A phenylalanine juts from a helix on the ribonuclease VapC of an Acidimicrobiia bacterium, amid a stretch of methionines, prolines and alanines fringed by charged side chains. This surface is the site for a 68-residue minibinder made of two helices.

Target sequence: MILADTSAWMEYDRGTDSPAHRKLVELIAEGGQNVAVTEPVLMEVLGGANDDQNHQRLYNLLTSLSWLAMNPAADFEGAARINRVCRTSGVAAPGYIVCMIANIAMRTESEILTADQDFHRVAELFPLKFAAMP

Starting binder: MSEEERRFEALREVMEIGLAAMEAGIELYEEVLTMSDPEERERRKEILNSQASALSDLWREALEALRR

The two are predicted to dock like this:
Amino acid sequence: MILADTSAWMEYDRGTDSPAHRKLVELIAEGGQNVAVTEPVLMEVLGGANDDQNHQRLYNLLTSLSWLAMNPAADFEGAARINRVCRTSGVAAPGYIVCMIANIAMRTESEILTADQDFHRVAELFPLKFAAMP
Amino acid sequence: MSEEERRFEALREVMEIGLAAMEAGIELYEEVLTMSDPEERERRKEILNSQASALSDLWREALEALRR
């Protein structure tokens, strides 16, 4: 399963023709069964919407895809652990939401699709895998 | 400001508040991870786990209400 983060969805929404945008177009054209959304991604994408019509369009698209539900206890603790390990190991700690998304991906054995380099800082210390991009 | 603009801003704020609560929750778990007493650490973590479950339920309800 591929878990696309907020930055990938922003590339898609803006139509940037970046690798993340092109990968999402491919995954959606294949039927969308191999790309997933989770609570933090949905909240960040909807919180960033520019108007009610854009908000509704993004809601409908994202809720039509595969779902990787948070496990509240496991994912809060896992996000905190990732942040703490990065911070104490001399790697610049990524934001808490990046840590949460990374933990969900590893817990669910999913690959991250992202345009945000912060996930690569997590991958220096944790077995986070990345989706191939064209 | 029109009704549509007010509704949009309110929905945006709900998502932003939910993200802030998620960040604050992660920070609280980080504090628990630094505790040296394993019994106190486990006790605090049980409280946080209950709060995390309640937040998850509220977020699910809020997201479902957005379809209305």
């Amino acid at each position: 399963m591929i878990l696309a983060d907020t930055s990938a969805w922003m590339e898609y929404d803006r139509g940037t023709d970046s690798p993340a945008h092109r990968k999402l177009v491919e995954l959606i054209a294949e039927g969308g069964q191999n790309v997933a959304v989770t609570e933090p991604v949905l909240m960040e994408v909807l919180g960033g919407a520019n108007d009610d019509q854009n908000h509704q369009r993004l809601y409908n698209l994202l809720t039509s895809l595969s779902w990787l539900a948070m496990n509240p206890a496991a994912d809060f603790e896992g996000a905190a652990r990732i942040n703490r390990v990065c911070r104490t190991s001399g790697v610049a700690a990524p934001g808490y939401i990046v840590c949460m998304i990374a933990n969900i991906a590893m817990r669910t054995e999913s690959e991250i699709l992202t345009a945000d380099q912060d996930f690569h800082r997590v991958a220096e210390l944790f077995p986070l895998k990345f989706a191939a991009m064209p | 400001m029109s009704e549509e603009e007010r509704r949009f801003e309110a929905l945006r704020e709900v998502m932003e508040i939910g993200l802030a609560a998620m960040e604050a929750g992660i920070e609280l778990y980080e504090e628990v991870l630094t505790m040296s007493d394993p019994e106190e650490r486990e006790r605090r973590k049980e409280i946080l786990n209950s709060q995390a479950s309640a937040l998850s339920d509220l977020w699910r309800e809020a997201l479902e209400a957005l379809r209305r």

The structures and outcomes here all come from computation, and none has been checked by experiment. Each trial edits the binder and is compared with the parent sequence, meaning the best design so far. At the start, the binder's first helix runs across the target's Met43, Phe76, Ala80 and Tyr96, while its second lies against Pro72 and Ala73.

Trial 1. Do leucine 19 to asparagine, glutamate 30 to leucine and leucine 33 to methionine make a better binder in the model?

Prediction: No, a worse one. Binder Asn19 keeps the target's Met43 and Glu44 but loses Ile97. Position 30 trades a salt bridge to target Arg87 and a hydrogen bond to Tyr96 for packing on Ala80, Arg84 and Tyr96, while Met33 keeps the leucine's partners. A polar amide may suit the greasy patch at 19 poorly, but no edit is isolated.

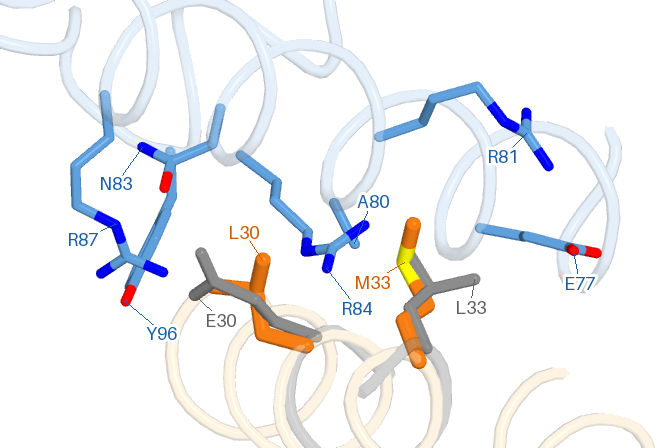
Glutamate 30 to leucine and leucine 33 to methionine near target Ala80, Arg81, Arg87 and Tyr96, with old side chains gray, new ones orange and target residues blue. In every panel, a dashed line is a polar contact in that particular model; the text follows the consensus of the predictions, so the two can differ.

Trial 2. Assume tyrosine 29 to glutamate is introduced. Is binding predicted to drop?

Prediction: Yes, steeply. The tyrosine rests on the target's Phe76 and Glu77, and without it the model cannot place the binder reliably. Glutamate probably both uncovers the Phe76 ring and repels Glu77.

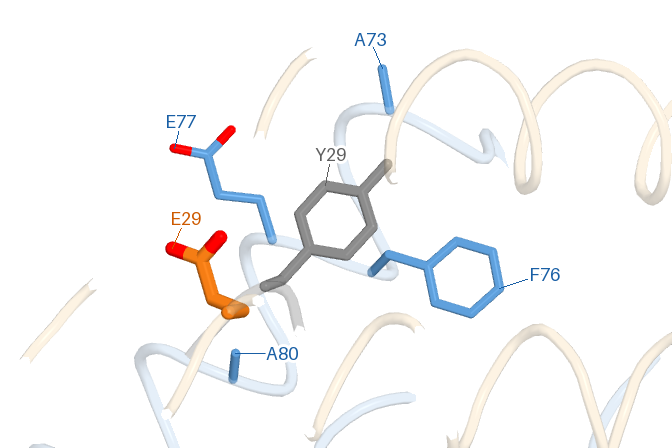
Tyrosine 29 to glutamate, with target Phe76 and Glu77.

Trial 3. Does phenylalanine 8 to leucine leave the predicted affinity intact?

Prediction: Yes, it is essentially intact. The phenylalanine touches target Asp52, and the leucine touches Gln56 instead. This polar edge of the site seems not to need a ring. The parent sequence keeps Phe8.

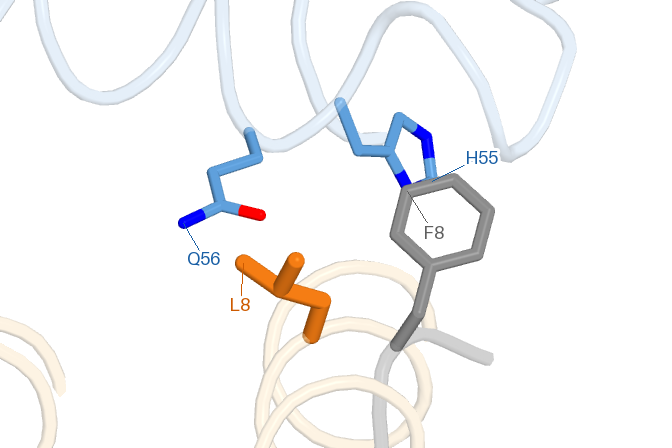
Phenylalanine 8 to leucine near target His55 and Gln56, with the old binder laid onto the new pose.

Trial 4. Does serine 56 to asparagine make a better binder in the model?

Prediction: No, it is hardly different. Either small polar residue sits against target Pro72. Binder Arg60 gains a salt bridge to target Glu39, with no evident benefit, and the edit is not kept.

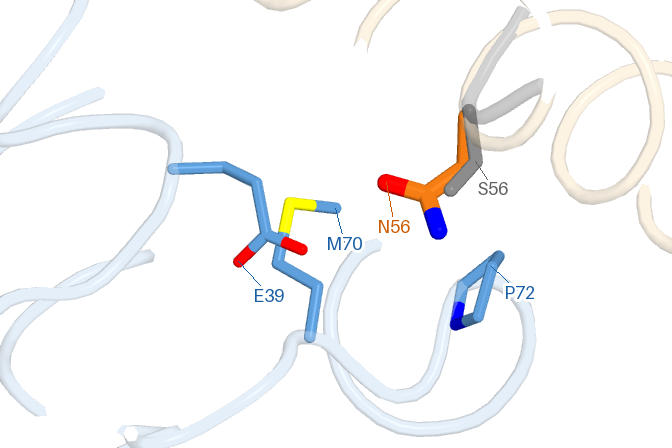
Serine 56 to asparagine, with target Glu39, Met70 and Pro72.

Trial 5. Assume alanine 52 to glycine is introduced. Is binding predicted to drop?

Prediction: Yes, it drops. The alanine's methyl group fits against the target's Pro72 and Phe76, which glycine only grazes, and binder Lys45 stops packing on target Glu77. Glycine likely leaves a gap and may also loosen the second helix.

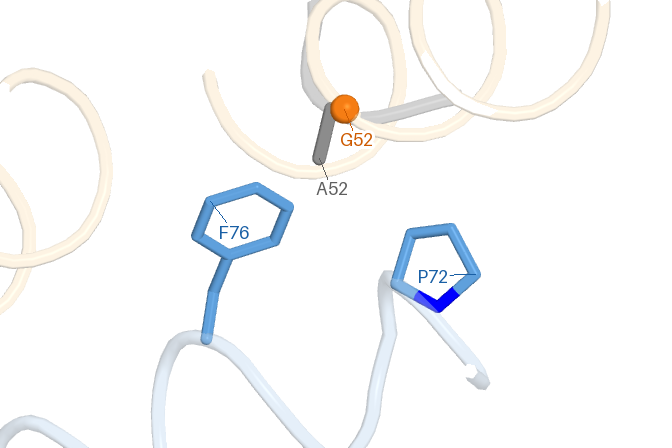
Alanine 52 to glycine, with target Pro72 and Phe76.

Trial 6. Does asparagine 49 to phenylalanine leave the predicted affinity intact?

Prediction: No, affinity falls sharply. The asparagine touches target Ala73, and the ring reaches Pro72 as well, while binder Lys45 loses its packing on target Glu77. The bulk may disturb how the second helix sits, though the contacts do not explain so large a loss.

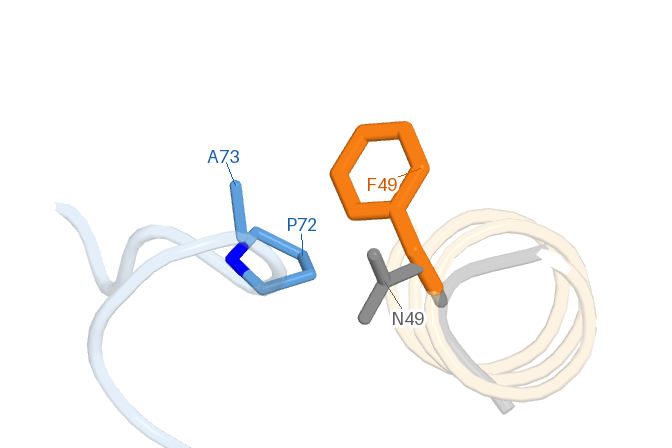
Asparagine 49 to phenylalanine, with target Pro72 and Ala73.

Trial 7. Do glutamate 16 to lysine, threonine 34 to glutamate and alanine 52 to isoleucine make a better binder in the model?

Prediction: No, it is much the same. Binder Lys16 settles on target Gly47, and Glu34 on Arg84 with a salt bridge to Arg87, where the old residues make only glancing contact. Ile52 keeps the target's Pro72 and Phe76, so there appears to be room for more than a methyl group. Added contacts need not add up to a gain, and the parent sequence stands.

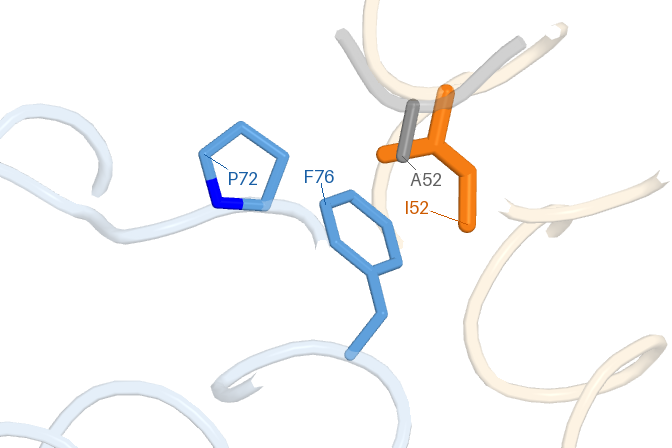
Alanine 52 to isoleucine, with target Pro72 and Phe76.

Trial 8. Assume asparagine 49 to aspartate is introduced. Is binding predicted to drop?

Prediction: No, it stays level. Aspartate has nearly the shape of asparagine and touches the same target residue, Ala73. Size seems to matter more than charge here. The edit is not kept.

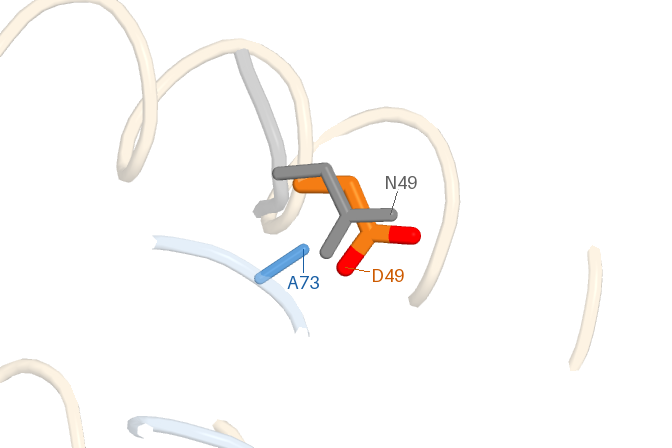
Asparagine 49 to aspartate, with target Ala73.

Trial 9. Do leucine 19 to alanine, asparagine 49 to phenylalanine and serine 56 to tryptophan leave the predicted affinity intact?

Prediction: No, affinity falls greatly. No dependable binding arrangement emerges. Alanine shortens the side chain covering the target's Met43, Glu44 and Ile97, and two large rings arrive near Pro72. Binder Phe49 is very damaging alone, so the effect of the other edits is unclear.

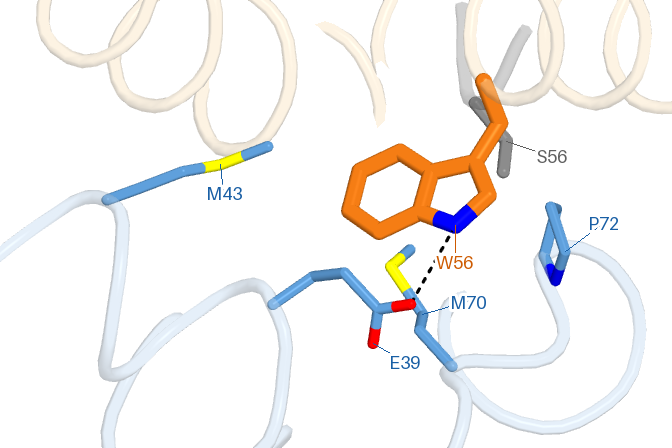
Serine 56 to tryptophan, with target Glu39, Met43, Met70 and Pro72.

Trial 10. Does isoleucine 26 to leucine make a better binder in the model?

Prediction: No, a worse one. Both isomers sit among the target's Phe76, Ala79, Ala80, Tyr96 and Met100, though binder Glu23 slips off Tyr96. Unchanged partners at 26 explain little, but isoleucine's branching may fit this hydrophobic hollow more closely.

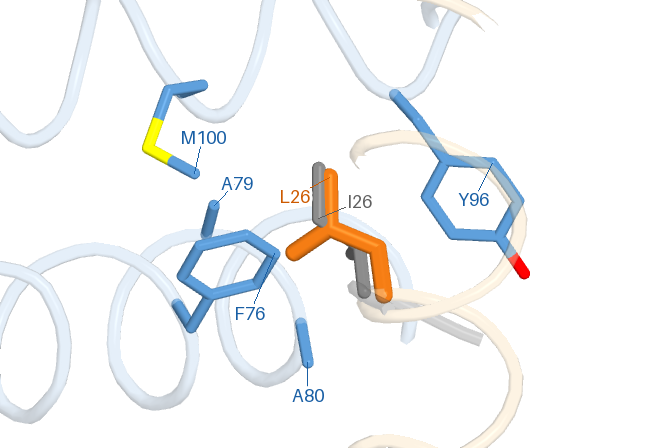
Isoleucine 26 to leucine, with target Phe76, Ala79, Ala80, Tyr96 and Met100.

Trial 11. Assume phenylalanine 8 to histidine, glutamate 30 to lysine and leucine 33 to phenylalanine are introduced. Is binding predicted to drop?

Prediction: Yes, a long way. The binder's position on the target becomes uncertain. Lysine puts a positive charge where glutamate pairs with target Arg87, a plausible source of repulsion. The new ring at 33, by target Ala80 and Arg81, or the histidine at the edge near Asp52 could also contribute.

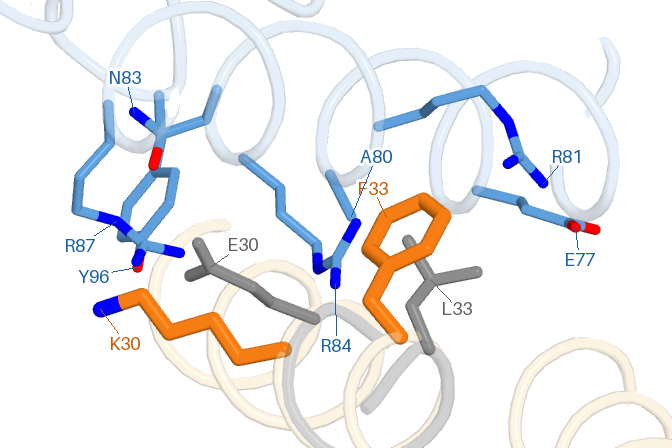
Leucine 33 to phenylalanine and glutamate 30 to lysine near target Ala80, Arg81, Arg84 and Arg87, with the variant laid onto the earlier pose.

Trial 12. Do glutamate 30 to arginine and leucine 66 to glutamate leave the predicted affinity intact?

Prediction: No, it drops heavily. Again the complex cannot be modelled with confidence. Binder Leu66 has no lasting contact with the target, so suspicion falls on placing a positive charge near the target's Arg84 and Arg87. An indirect effect of Glu66 remains possible.

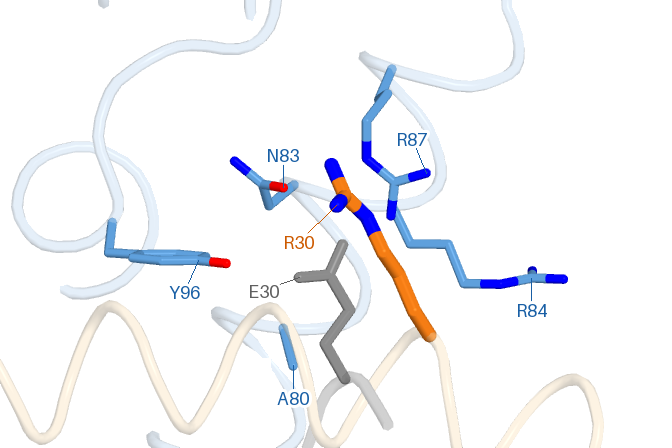
Glutamate 30 to arginine near target Arg84, Arg87 and Tyr96, with the variant laid onto the earlier pose.

Trial 13. Do arginine 7 to asparagine, glutamate 30 to tyrosine and lysine 45 to histidine make a better binder in the model?

Prediction: No, a much worse one. No convincing complex forms. Binder Arg7 has no regular partner on the target, but the other edits replace the residues that form salt bridges to the target's Arg87 and Glu77. Lost charge pairing or crowding by the tyrosine could be responsible.

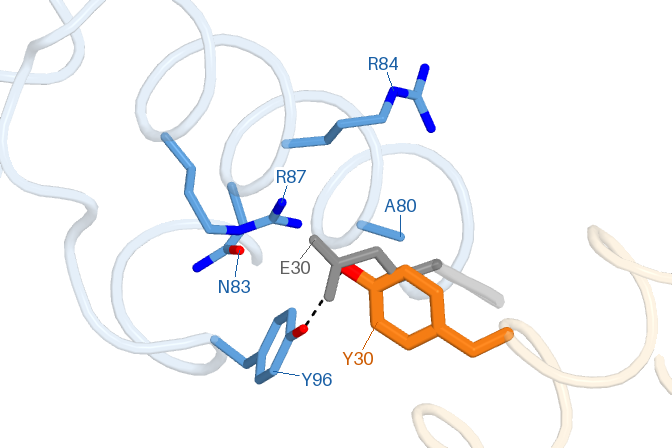
Glutamate 30 to tyrosine, with target Ala80, Asn83, Arg84, Arg87 and Tyr96.

Trial 14. Assume glycine 25 to leucine is introduced. Is binding predicted to drop?

Prediction: No, it rises. Glycine scarcely reaches target Phe76, whereas leucine lies against the ring, probably filling a gap while steadying the first helix. Binder Arg60 also gains a salt bridge to target Glu39 and a hydrogen bond to the Met70 backbone, although binder Leu19 leaves target Ile97. This design becomes the parent sequence.

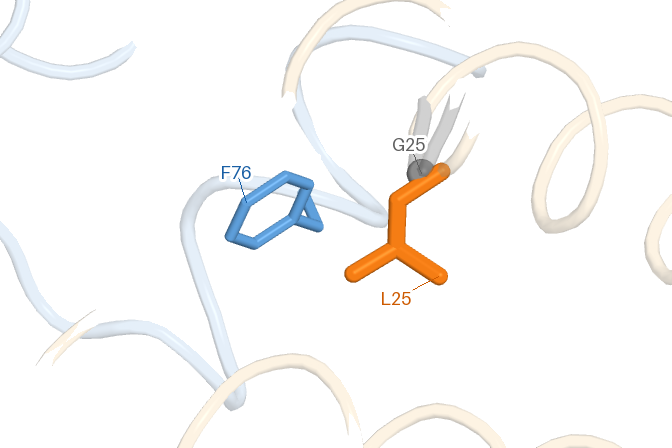
Glycine 25 to leucine, with target Phe76.

Trial 15. Do leucine 19 to arginine and asparagine 49 to histidine leave the predicted affinity intact?

Prediction: No, affinity drops. Binder Arg19 touches target Glu44 without forming a salt bridge and gives up Met43, while His49 merely brushes Ala73 and Glu77. Binder Trp59 loses target Phe76, and Arg60 loses its polar links. Uncovering Met43 is a plausible cause, but the edits cannot be separated.

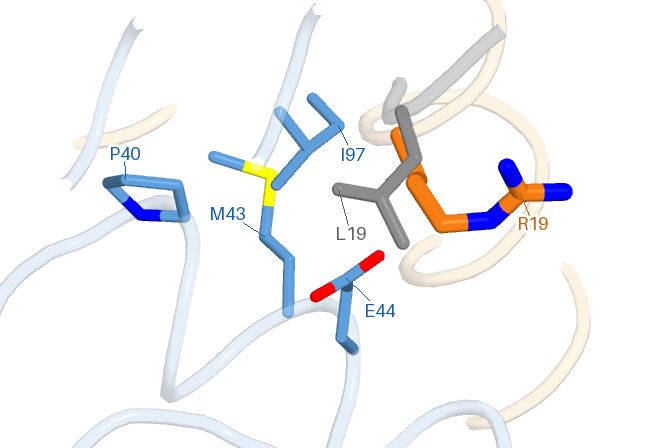
Leucine 19 to arginine, with target Pro40, Met43, Glu44 and Ile97.

Trial 16. Does leucine 33 to glutamate make a better binder in the model?

Prediction: No, a worse one. Leucine lies on the target's Ala80 and Arg81, while glutamate finds no stable partner despite the nearby arginines. This spot apparently favors a nonpolar surface over a complementary charge.

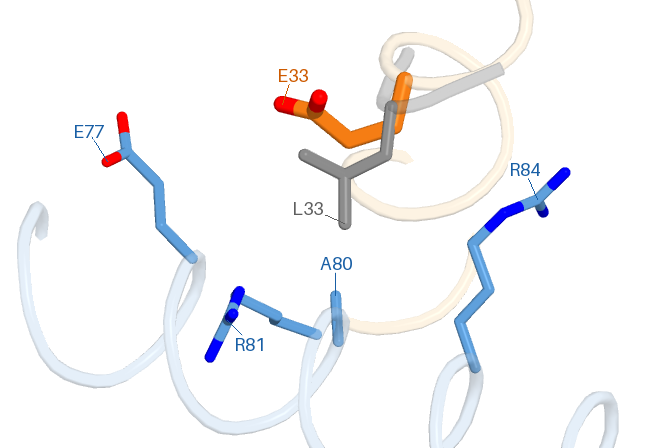
Leucine 33 to glutamate, with target Glu77, Ala80, Arg81 and Arg84.

Trial 17. Assume glutamate 30 to isoleucine and leucine 66 to methionine are introduced. Is binding predicted to drop?

Prediction: No, it rises. Position 30 gives up its bonds to the target's Arg87 and Tyr96 and instead nestles against Ala80, Asn83 and Tyr96, so that salt bridge is dispensable. Binder Met66 touches target Tyr59, as Leu66 does in the current parent sequence, and binder Phe8 and Leu11 join it, while Arg60 loses its polar links. Better hydrophobic packing at either site could explain the gain. Both edits enter the parent sequence.

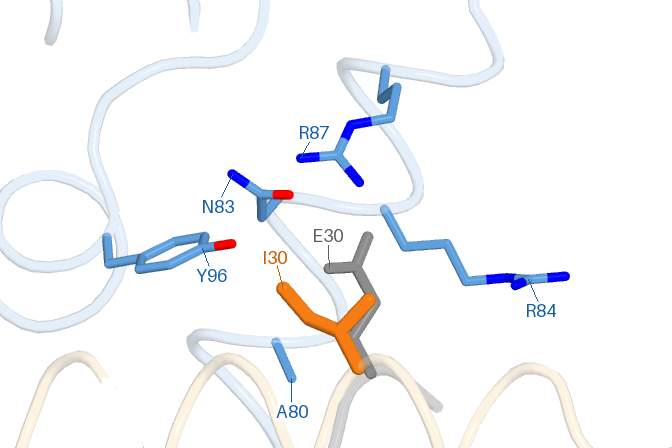
Glutamate 30 to isoleucine, with target Ala80, Asn83, Arg87 and Tyr96.

Trial 18. Do asparagine 49 to aspartate and serine 53 to glutamate leave the predicted affinity intact?

Prediction: Yes, it holds about steady. Binder Asp49 stays on target Ala73, and Glu53 reaches Pro72 more fully than serine does. Neither acid finds a positive partner, which may be why little changes. Neither edit is kept.

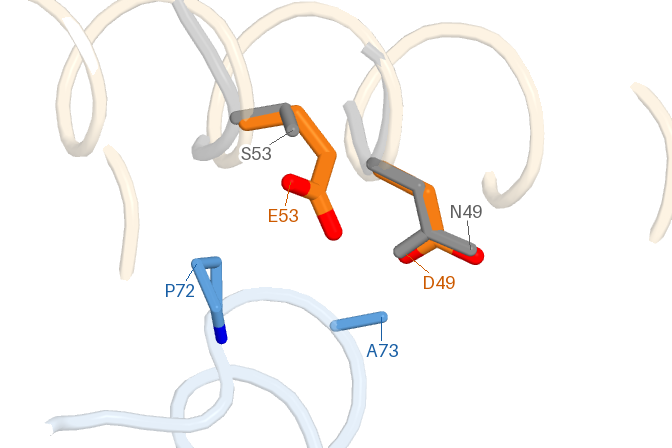
Asparagine 49 to aspartate and serine 53 to glutamate, with target Pro72 and Ala73.

Trial 19. Do methionine 15 to isoleucine, serine 56 to methionine and tryptophan 59 to leucine make a better binder in the model?

Prediction: Yes, they do. Binder Met56 extends beyond the serine's contact with target Pro72 to Glu39, Met70 and Phe76. Binder Ile15 and Leu59 both hold target Met43 but release Leu46 and Met70, respectively. Binder Arg60 regains its salt bridge to target Glu39, and Glu27 hydrogen-bonds to target Tyr96. The smaller residue at 59 may make room for the flexible methionine, but the credit belongs to the set, which is carried forward.

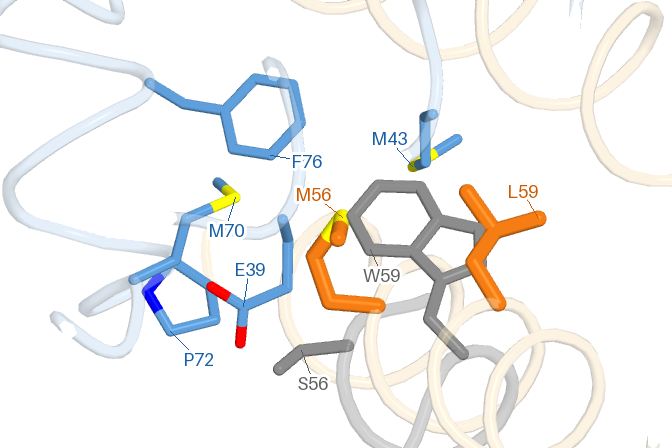
Serine 56 to methionine and tryptophan 59 to leucine, with target Glu39, Met43, Met70, Pro72 and Phe76.

The best design overall combines the edits of trials 14, 17 and 19. It is predicted to bind far better than the starting binder, and its interface is modelled with confidence.

Final binder: MSEEERRFEALREVIEIGLAAMEALIELYIEVLTMSDPEERERRKEILNSQASALMDLLREALEAMRR

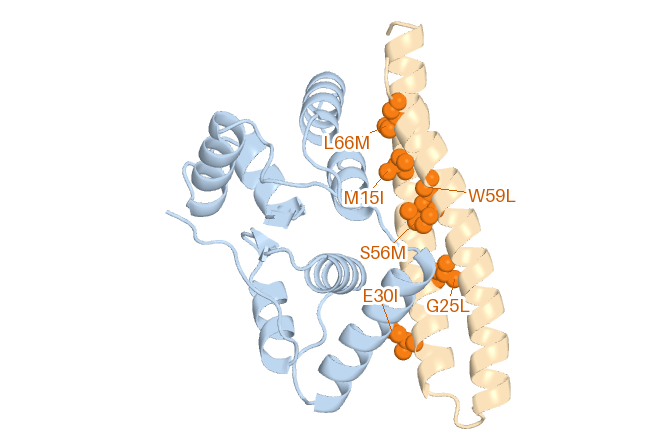
The whole final complex, with the target pale blue, the binder pale orange and side chains that differ from the start as orange spheres.

The predictions favor a binder that surrounds the target's Phe76 with nonpolar surface, using Met22, Leu25, Ile26, Tyr29, Ala52 and Met56. Single edits support leucine over glycine at 25, isoleucine over leucine at 26, tyrosine over glutamate at 29 and alanine over glycine at 52. On one flank, binder Ile30 and Leu33 cover target Ala80. On the other, binder Ile15, Leu19, Leu59 and Leu63 cover target Met43, with Met66 on target Tyr59. The choices at 15, 30, 56, 59 and 66 are supported only in combination.

Polar links lie around this core: binder Lys45 to target Glu77, Arg60 to Glu39, and Glu27 to Tyr96. Binder position 49 does best small and polar, while position 8 accepts leucine as readily as phenylalanine. The predictions disfavor an acid at 29 or 33 and a bulky ring at 49. Less certainly, since these edits come in groups, they also disfavor a positive charge or tyrosine at 30, and a polar or very small residue at 19.